The target was an SH3b domain-containing protein from Streptomyces: MITAAAAATLATSTLFVGPVPATAAGCGYEATTTVHLRSGPGSGYVSLGLLREGDRLGTPKAKRGGWWKTFTMDRTASGIKAGKTGWVKKPYLRKSVCMQLD

The starting binder was a nanobody (VHH), numbered here sequentially along its chain: EVQLVESGGGLVQPGGSLRLSCAASGFTFSEYHMSWVRQAPGKGLEWIGTIFFNDNDNYNPSLKSLVTISRDNSKNTLYLQMNSLRAEDTATYYCYAFKFSTSGGVKTTTSYWGQGTTVTVSS

Here is the predicted structure of the unmutated complex.
Amino acid sequence: MITAAAAATLATSTLFVGPVPATAAGCGYEATTTVHLRSGPGSGYVSLGLLREGDRLGTPKAKRGGWWKTFTMDRTASGIKAGKTGWVKKPYLRKSVCMQLD
Amino acid sequence: EVQLVESGGGLVQPGGSLRLSCAASGFTFSEYHMSWVRQAPGKGLEWIGTIFFNDNDNYNPSLKSLVTISRDNSKNTLYLQMNSLRAEDTATYYCYAFKFSTSGGVKTTTSYWGQGTTVTVSS
Repeated sequence: MITAAAAATLATSTLFVGPVPATAAGCGYEATTTVHLRSGPGSGYVSLGLLREGDRLGTPKAKRGGWWKTFTMDRTASGIKAGKTGWVKKPYLRKSVCMQLD
Repeated sequence: EVQLVESGGGLVQPGGSLRLSCAASGFTFSEYHMSWVRQAPGKGLEWIGTIFFNDNDNYNPSLKSLVTISRDNSKNTLYLQMNSLRAEDTATYYCYAFKFSTSGGVKTTTSYWGQGTTVTVSS
């Protein structure tokens, strides 16, 4: 939802609202469950911390064996700081919407 | 007061290049992810790309070869370089800033839109 609070645009008064297409801004991914952020592409690598459902991750920079190298977009609920790079098992990620278009 | 002010729009000939700027104030620019979005006359919004707070980027696949997004945190400025412009690139171009936060277990999104700058690609 686009709001007018502190916004300097017509986005809060925007009439971009209508039938919302399935277009999502390609802003990254989110964890679908509690899952490790790991130091490497596999379950045998050291855990850097736990991601929880809804934690946001950027676009993967590398992919290997069903694992995606990515980074945290914000500080996570478990305390992993923003920008922490690590590997996540791909099935535990879904695309996230970072802005509502139309 | 938060402001996002796009500039650099104008008339350009087909095949030309143009660099748009988005000057930001009123928030900690380096903590925000930034996107460019455009709207052609009579059309819906089209996402161009996003550059994350850490300079990783992601582009609309249909535009990836034509555009480059960059940011300069020391100047609080977002840039869009567009090359090989075509008539269909005529649009109003908006910058968009967003940040996710967690406080007390609550996840929130803060976002701001710019007012846009118009690019016209015409002979």

Every structure and outcome below reflects a computed view of the interface, and none was measured in a lab.

Judged against the starting design, the H33M variant's predicted hold on the target was neither firmer nor looser. In the binder's CDR1, His33 had rested against target Met73 and hydrogen-bonded to its backbone. Methionine kept the nonpolar contact but lost the bond. The pose shifted and binder Thr102 gained a hydrogen bond to target Asp74, which may have offset the loss. The starting design remained the incumbent.

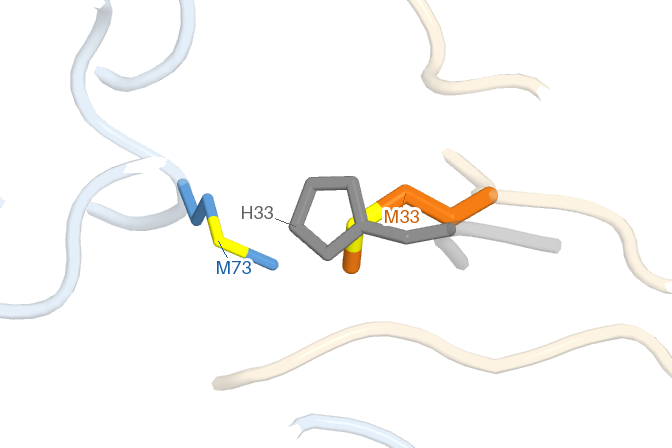
H33M beside target Met73, with the old side chain in gray, the new one in orange and the target in blue. Here and below, any dashes link polar atoms that lie close in one sampled model; the text follows the consensus of the predictions, so the two can differ.

F53V weakened predicted binding. Binder Phe53, in CDR2, had covered target Met73, Ala82 and Gly83, whereas valine only grazed Ala82 and Gly83. Neighboring binder residues found new hydrogen bonds as the pose moved, but these apparently could not replace a broad ring lying on a largely nonpolar patch.

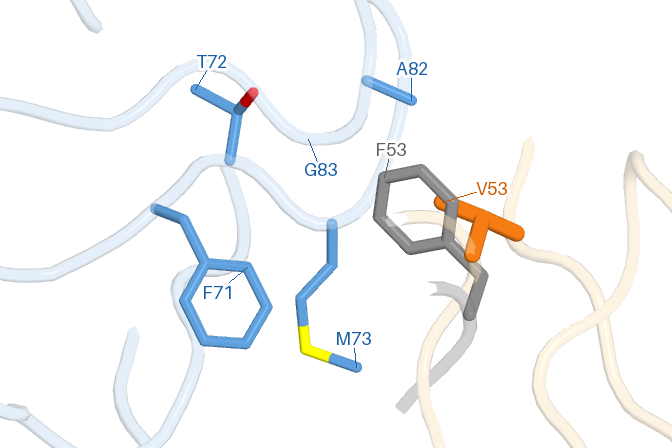
F53V with target Phe71, Thr72, Met73, Ala82 and Gly83.

With H33N, the binder was predicted to bind the target more avidly. Asparagine gave up the histidine's hydrogen bond to target Met73 and scarcely reached that residue, so the benefit probably arose elsewhere. In the shifted pose, binder Thr102 in CDR3 bonded to target Asp74 through its backbone as well as its side chain, and the backbone bond had not appeared with H33M. H33N was carried forward.

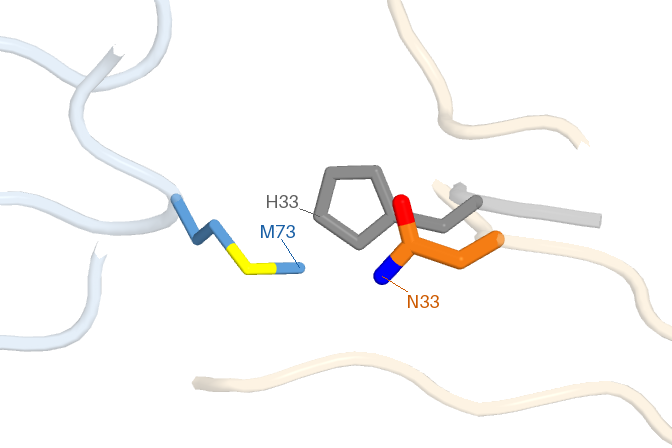
H33N next to target Met73.

Introducing N56W raised predicted binding to the target. In the incumbent's CDR2, Asn56 had touched target Lys61 and Phe71 and hydrogen-bonded to the backbone of target Thr59. Tryptophan lost that bond but spread across target Lys61, Lys69, Thr70, Phe71 and Thr85. Lysine stems and threonine methyl groups offer considerable nonpolar surface, which likely suited the large indole ring. The incumbent became H33N+N56W.

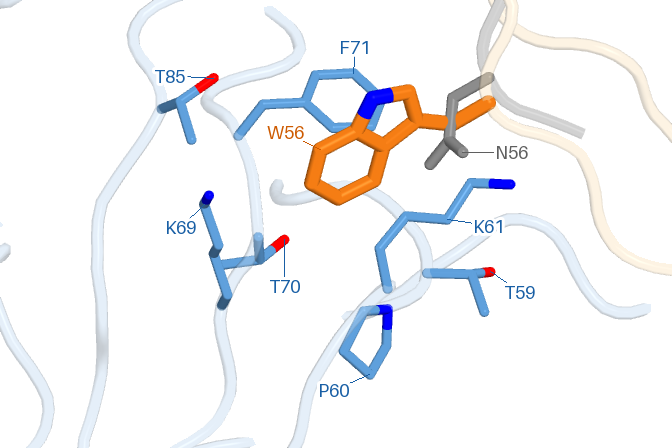
N56W among target Thr59, Pro60, Lys61, Lys69, Thr70, Phe71 and Thr85.

With W56K in place, modelled binding fell sharply. Lysine still met target Lys61 and Phe71 but no longer reached Lys69, Thr70 or Thr85. Besides covering less surface, it brought a positive charge to a patch already bearing lysines, a plausible reason for the size of the drop. A new backbone hydrogen bond from binder Asp57 to target Lys61 did not rescue the variant.

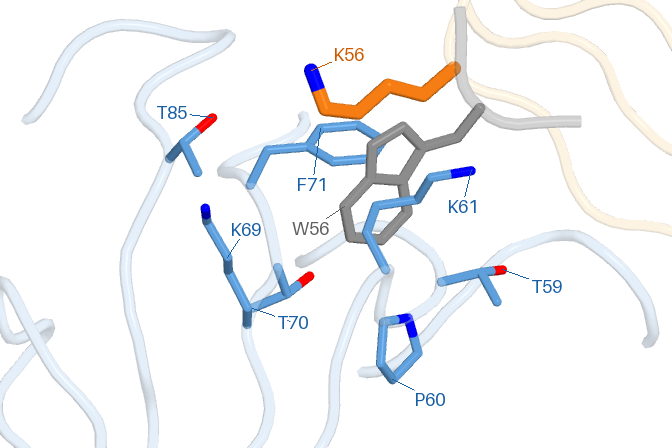
W56K with nearby target residues, including Lys61, Lys69 and Phe71.

Compared with the incumbent, the Y96A+F100Y variant had a looser predicted hold. Both swaps lay in the binder's CDR3. Tyr96 had bonded to the backbone of target Cys98 and leaned on target Met99, and alanine kept only a faint touch on Met99. At binder position 100, tyrosine retained the phenylalanine's contacts with target Arg56 and Met73 but lost Asp74 and Cys98. Since each swap shed contacts, neither could be blamed alone.

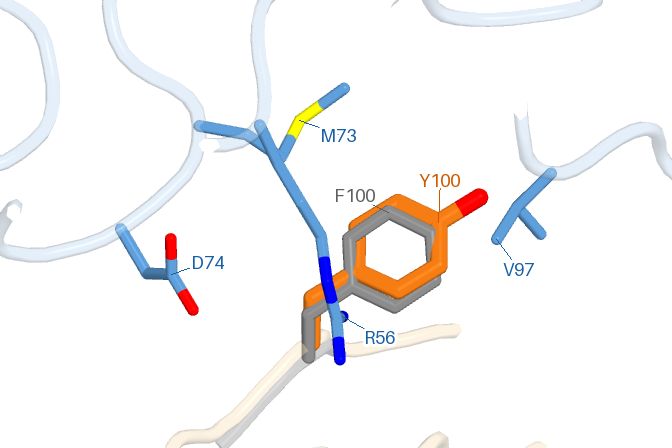
F100Y near target Arg56, Met73, Asp74 and Val97, with the old binder laid onto the new pose.

F53I weakened binding in the prediction. Isoleucine stayed against target Ala82 and Gly83 but missed Phe71 and Met73, both of which the incumbent's Phe53 reached. The pose also moved, rearranging contacts as far away as the binder's CDR3. As with valine, being hydrophobic seemed insufficient without the ring's length and flat shape.

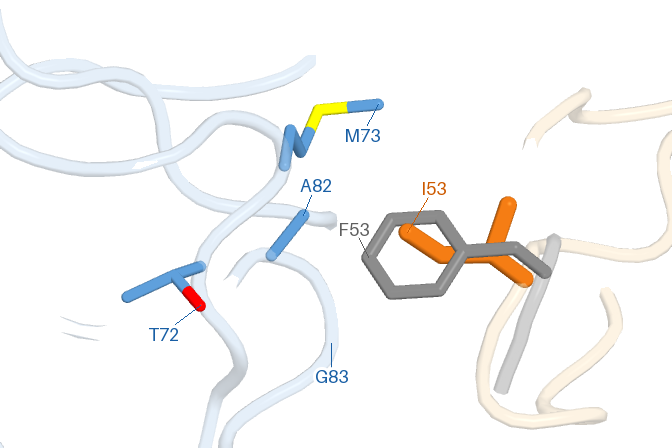
F53I near target Thr72, Met73, Ala82 and Gly83, with the old binder superimposed on the new pose.

With W56M, the binder was expected to bind less avidly. Methionine kept target Lys61 and Phe71 but lost the tryptophan's contacts with Lys69, Thr70 and Thr85. It had the same partners as lysine at this position yet suffered less, consistent with lost coverage costing both variants and positive charge adding a further penalty.

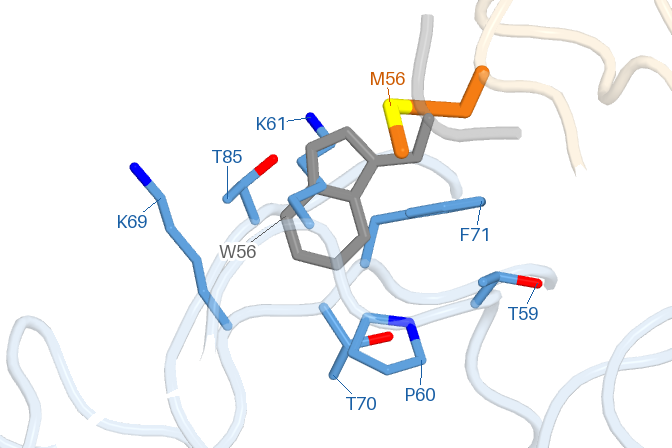
W56M facing the target patch around Lys61, Phe71 and Thr85.

Introducing W56S lowered computed binding. Of the target surface that tryptophan had covered, the small polar serine reached only Phe71. The accompanying shift also broke the hydrogen bond from binder Tyr96 to the backbone of target Cys98. The result again suggested that this site rewarded a wide side chain.

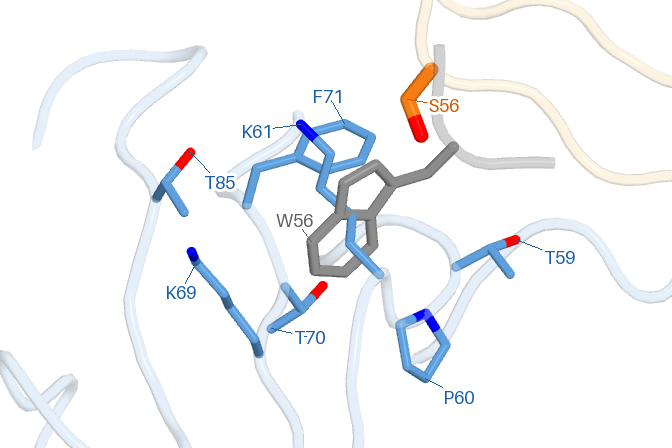
W56S with target Phe71 and neighbors including Lys61 and Thr70.

With T102S in place, predicted binding fell. Binder Thr102 had held target Asp74 through backbone and side-chain hydrogen bonds, while serine only brushed it despite retaining a hydroxyl. Threonine's branched side chain may have helped set the loop's shape. The pose changed more widely too, parting binder Phe98 from target Cys27, so the lost bonds need not have been the whole cause.

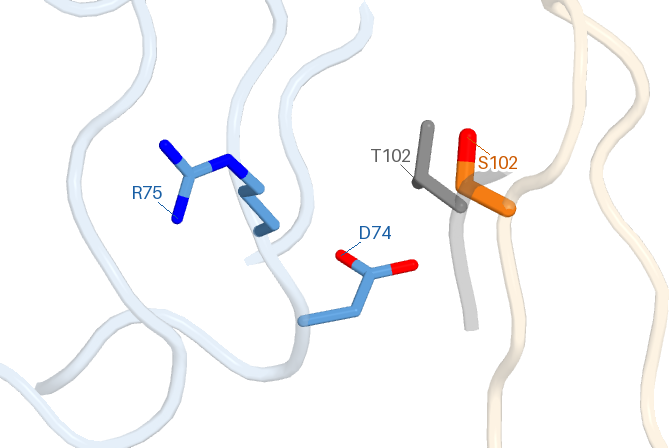
T102S beside target Asp74 and Arg75.

Set against the incumbent, the F53W variant's modelled grip was looser. Tryptophan contacted target Ala82 and Gly83 but, although larger than phenylalanine, lost Phe71 and Met73. In the altered pose, binder Lys107 also lost its salt bridge to target Asp55. Valine, isoleucine and tryptophan had all given up target Met73, suggesting that phenylalanine's particular fit mattered more than bulk or aromatic character.

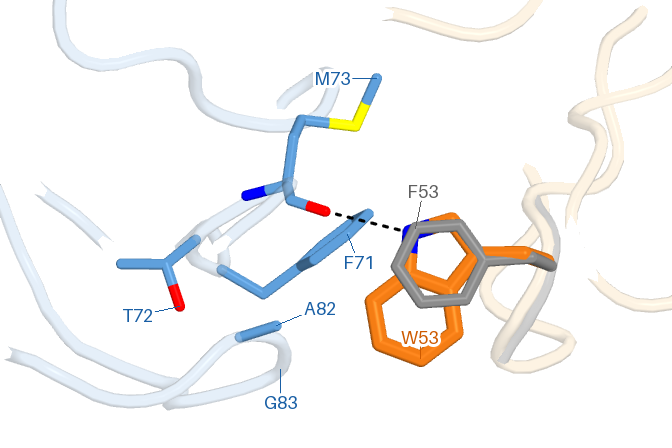
F53W near target Phe71, Met73, Ala82 and Gly83, with the old binder overlaid on the new pose.

N54D greatly weakened predicted binding. Binder Asn54 in CDR2 had sat against target Phe71, but the variant could not be placed reliably on the target, leaving no new contacts to interpret. Aspartate has nearly the same shape as asparagine, so one possible cause was the cost of stripping water from a charged group beside a nonpolar ring.

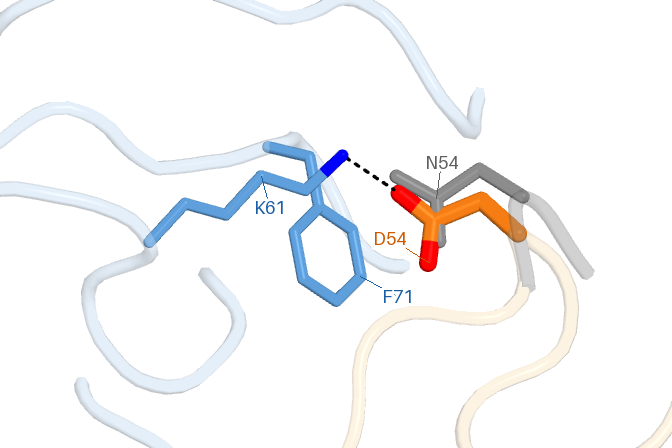
N54D with target Lys61 and Phe71.

With Y96V+T102E, the modelled binder bound the target more avidly. Valine at binder position 96 kept contact with target Met99 without the tyrosine's bond to the Cys98 backbone. Glutamate at binder position 102 gave up the bonds to target Asp74 and lightly touched target Arg56, a favorable pairing of charges although no salt bridge appeared. As the pose shifted, binder Ser35, Thr50 and Asn54 gained contacts with target Met99, Gly26 and Gly83, respectively, while some others were lost. This reseating may explain the gain, but neither swap was tested alone. Both were carried forward into the incumbent.

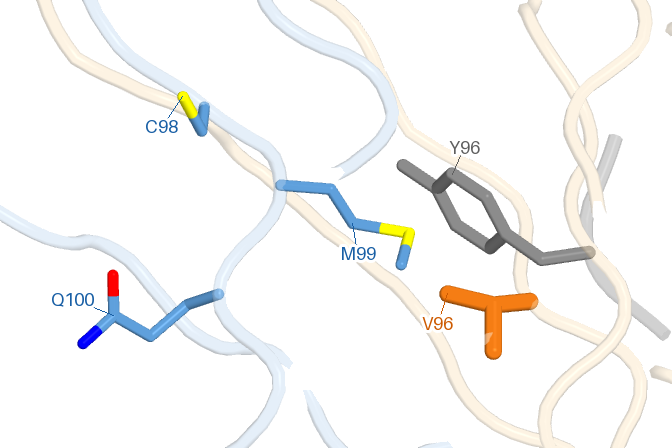
Y96V beside target Cys98, Met99 and Gln100.

Introducing D57Y+F98V lowered predicted binding steeply. Binder Asp57 in CDR2 had formed a salt bridge with target Lys61, and tyrosine found no lasting partner. Binder Phe98 in CDR3 had lain against target Gly26 and Met99, while valine merely skimmed target Cys98 and Met99. A charge pair and an aromatic contact disappeared together, so their shares of the loss could not be separated.

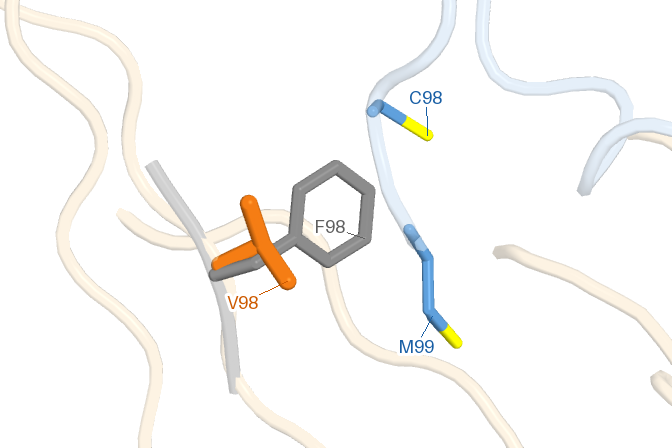
F98V near target Cys98 and Met99, with the old binder laid onto the new pose.

With N33S in place, computed binding fell far below the incumbent's. Binder Asn33 had made only a glancing contact with target Met73, and serine made no consistent contact, a difference too small to explain the result. Binder Thr50 and Phe98 both left target Gly26, and binder Phe52 left target Thr59. As every swap at position 33 moved the pose, this residue may have acted by positioning the neighboring loops.

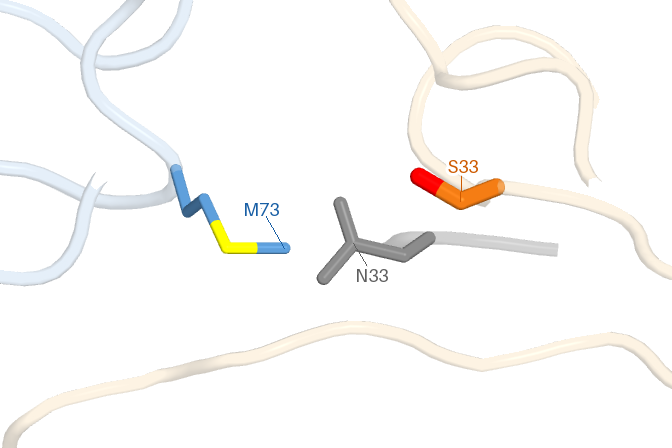
N33S alongside target Met73.

Judged against the incumbent, the F100L variant's predicted hold was looser. By this stage, binder Phe100 lay against target Cys27, Gly28, Met73 and Val97. Leucine kept Met73 but otherwise met the charged target residues Arg56 and Asp74, probably poorer company for an aliphatic side chain. Binder Trp56 also lost a hydrogen bond that it had acquired to the backbone of target Thr59.

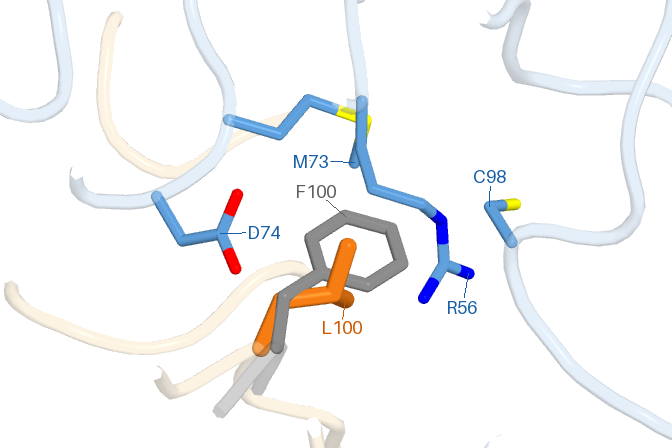
F100L near target Arg56, Met73, Asp74 and Cys98, with the old binder superimposed on the new pose.

T109S weakened modelled binding. Binder Thr109 in CDR3 had lightly touched target Ala11, Thr12, Val97, Cys98 and Met99, whereas serine grazed only Leu10 and Ala11. The overall pose held, but several CDR2 contacts were lost, including the bond from binder Trp56 to target Thr59. Such faint local contacts did not clearly explain the outcome, though the threonine's methyl group may have supported the loop.

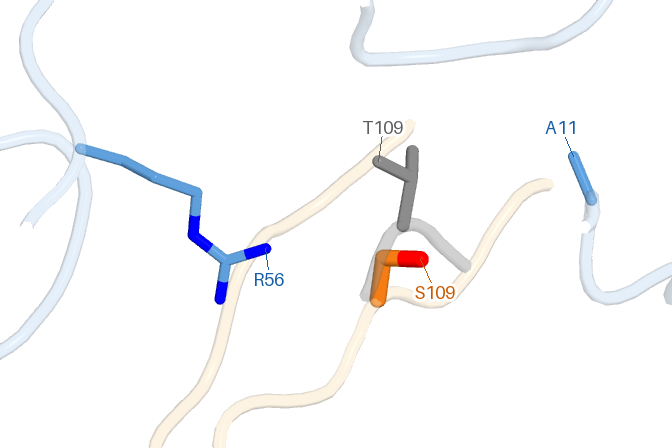
T109S with target Ala11 and Arg56.

The best design overall was H33N+N56W+Y96V+T102E, predicted to bind far better than the start: EVQLVESGGGLVQPGGSLRLSCAASGFTFSEYNMSWVRQAPGKGLEWIGTIFFNDWDNYNPSLKSLVTISRDNSKNTLYLQMNSLRAEDTATYYCVAFKFSESGGVKTTTSYWGQGTTVTVSS

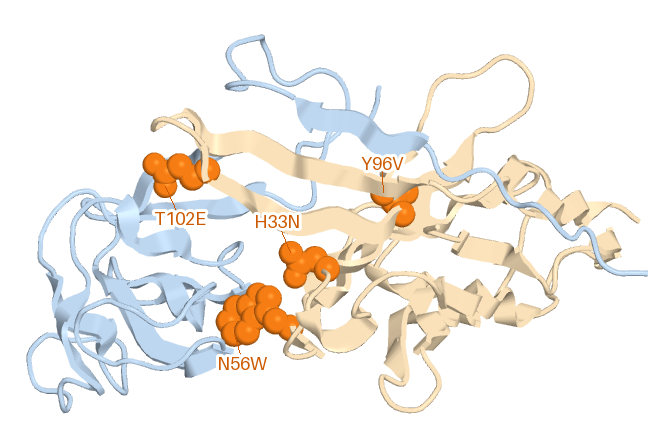
The whole final complex, with the target in pale blue, the binder in pale orange and the side chains that differ from the start as orange spheres.

The predictions favored a binder with an aromatic CDR2 over the target surface around Phe71 and Met73. Binder Phe52 and Phe53 both touched those residues, and position 53 preferred phenylalanine to smaller aliphatic side chains or tryptophan. Binder position 56 did best with tryptophan, spanning the target patch that included Lys61, Lys69 and Thr85. Beside it, the favored design kept neutral Asn54 against target Phe71 and acidic Asp57 paired with target Lys61.

In CDR3, the favored binder placed Val96 and Phe98 on target Met99, set Phe100 against target Cys27, Met73 and Val97, and paired Lys107 with target Glu30, while hydrophobic framework residues gathered around target Leu101. Support for binder Asp57, Val96, Phe98 and Glu102 came only from paired swaps, and Phe52, Lys107 and the framework were never varied. The predictions argued against a negative charge at binder position 54, a smaller or especially a positive side chain at 56, and leucine at 100. They also disfavored serine at binder positions 33, 102 and 109, where even a light contact did not mean a residue could safely be trimmed.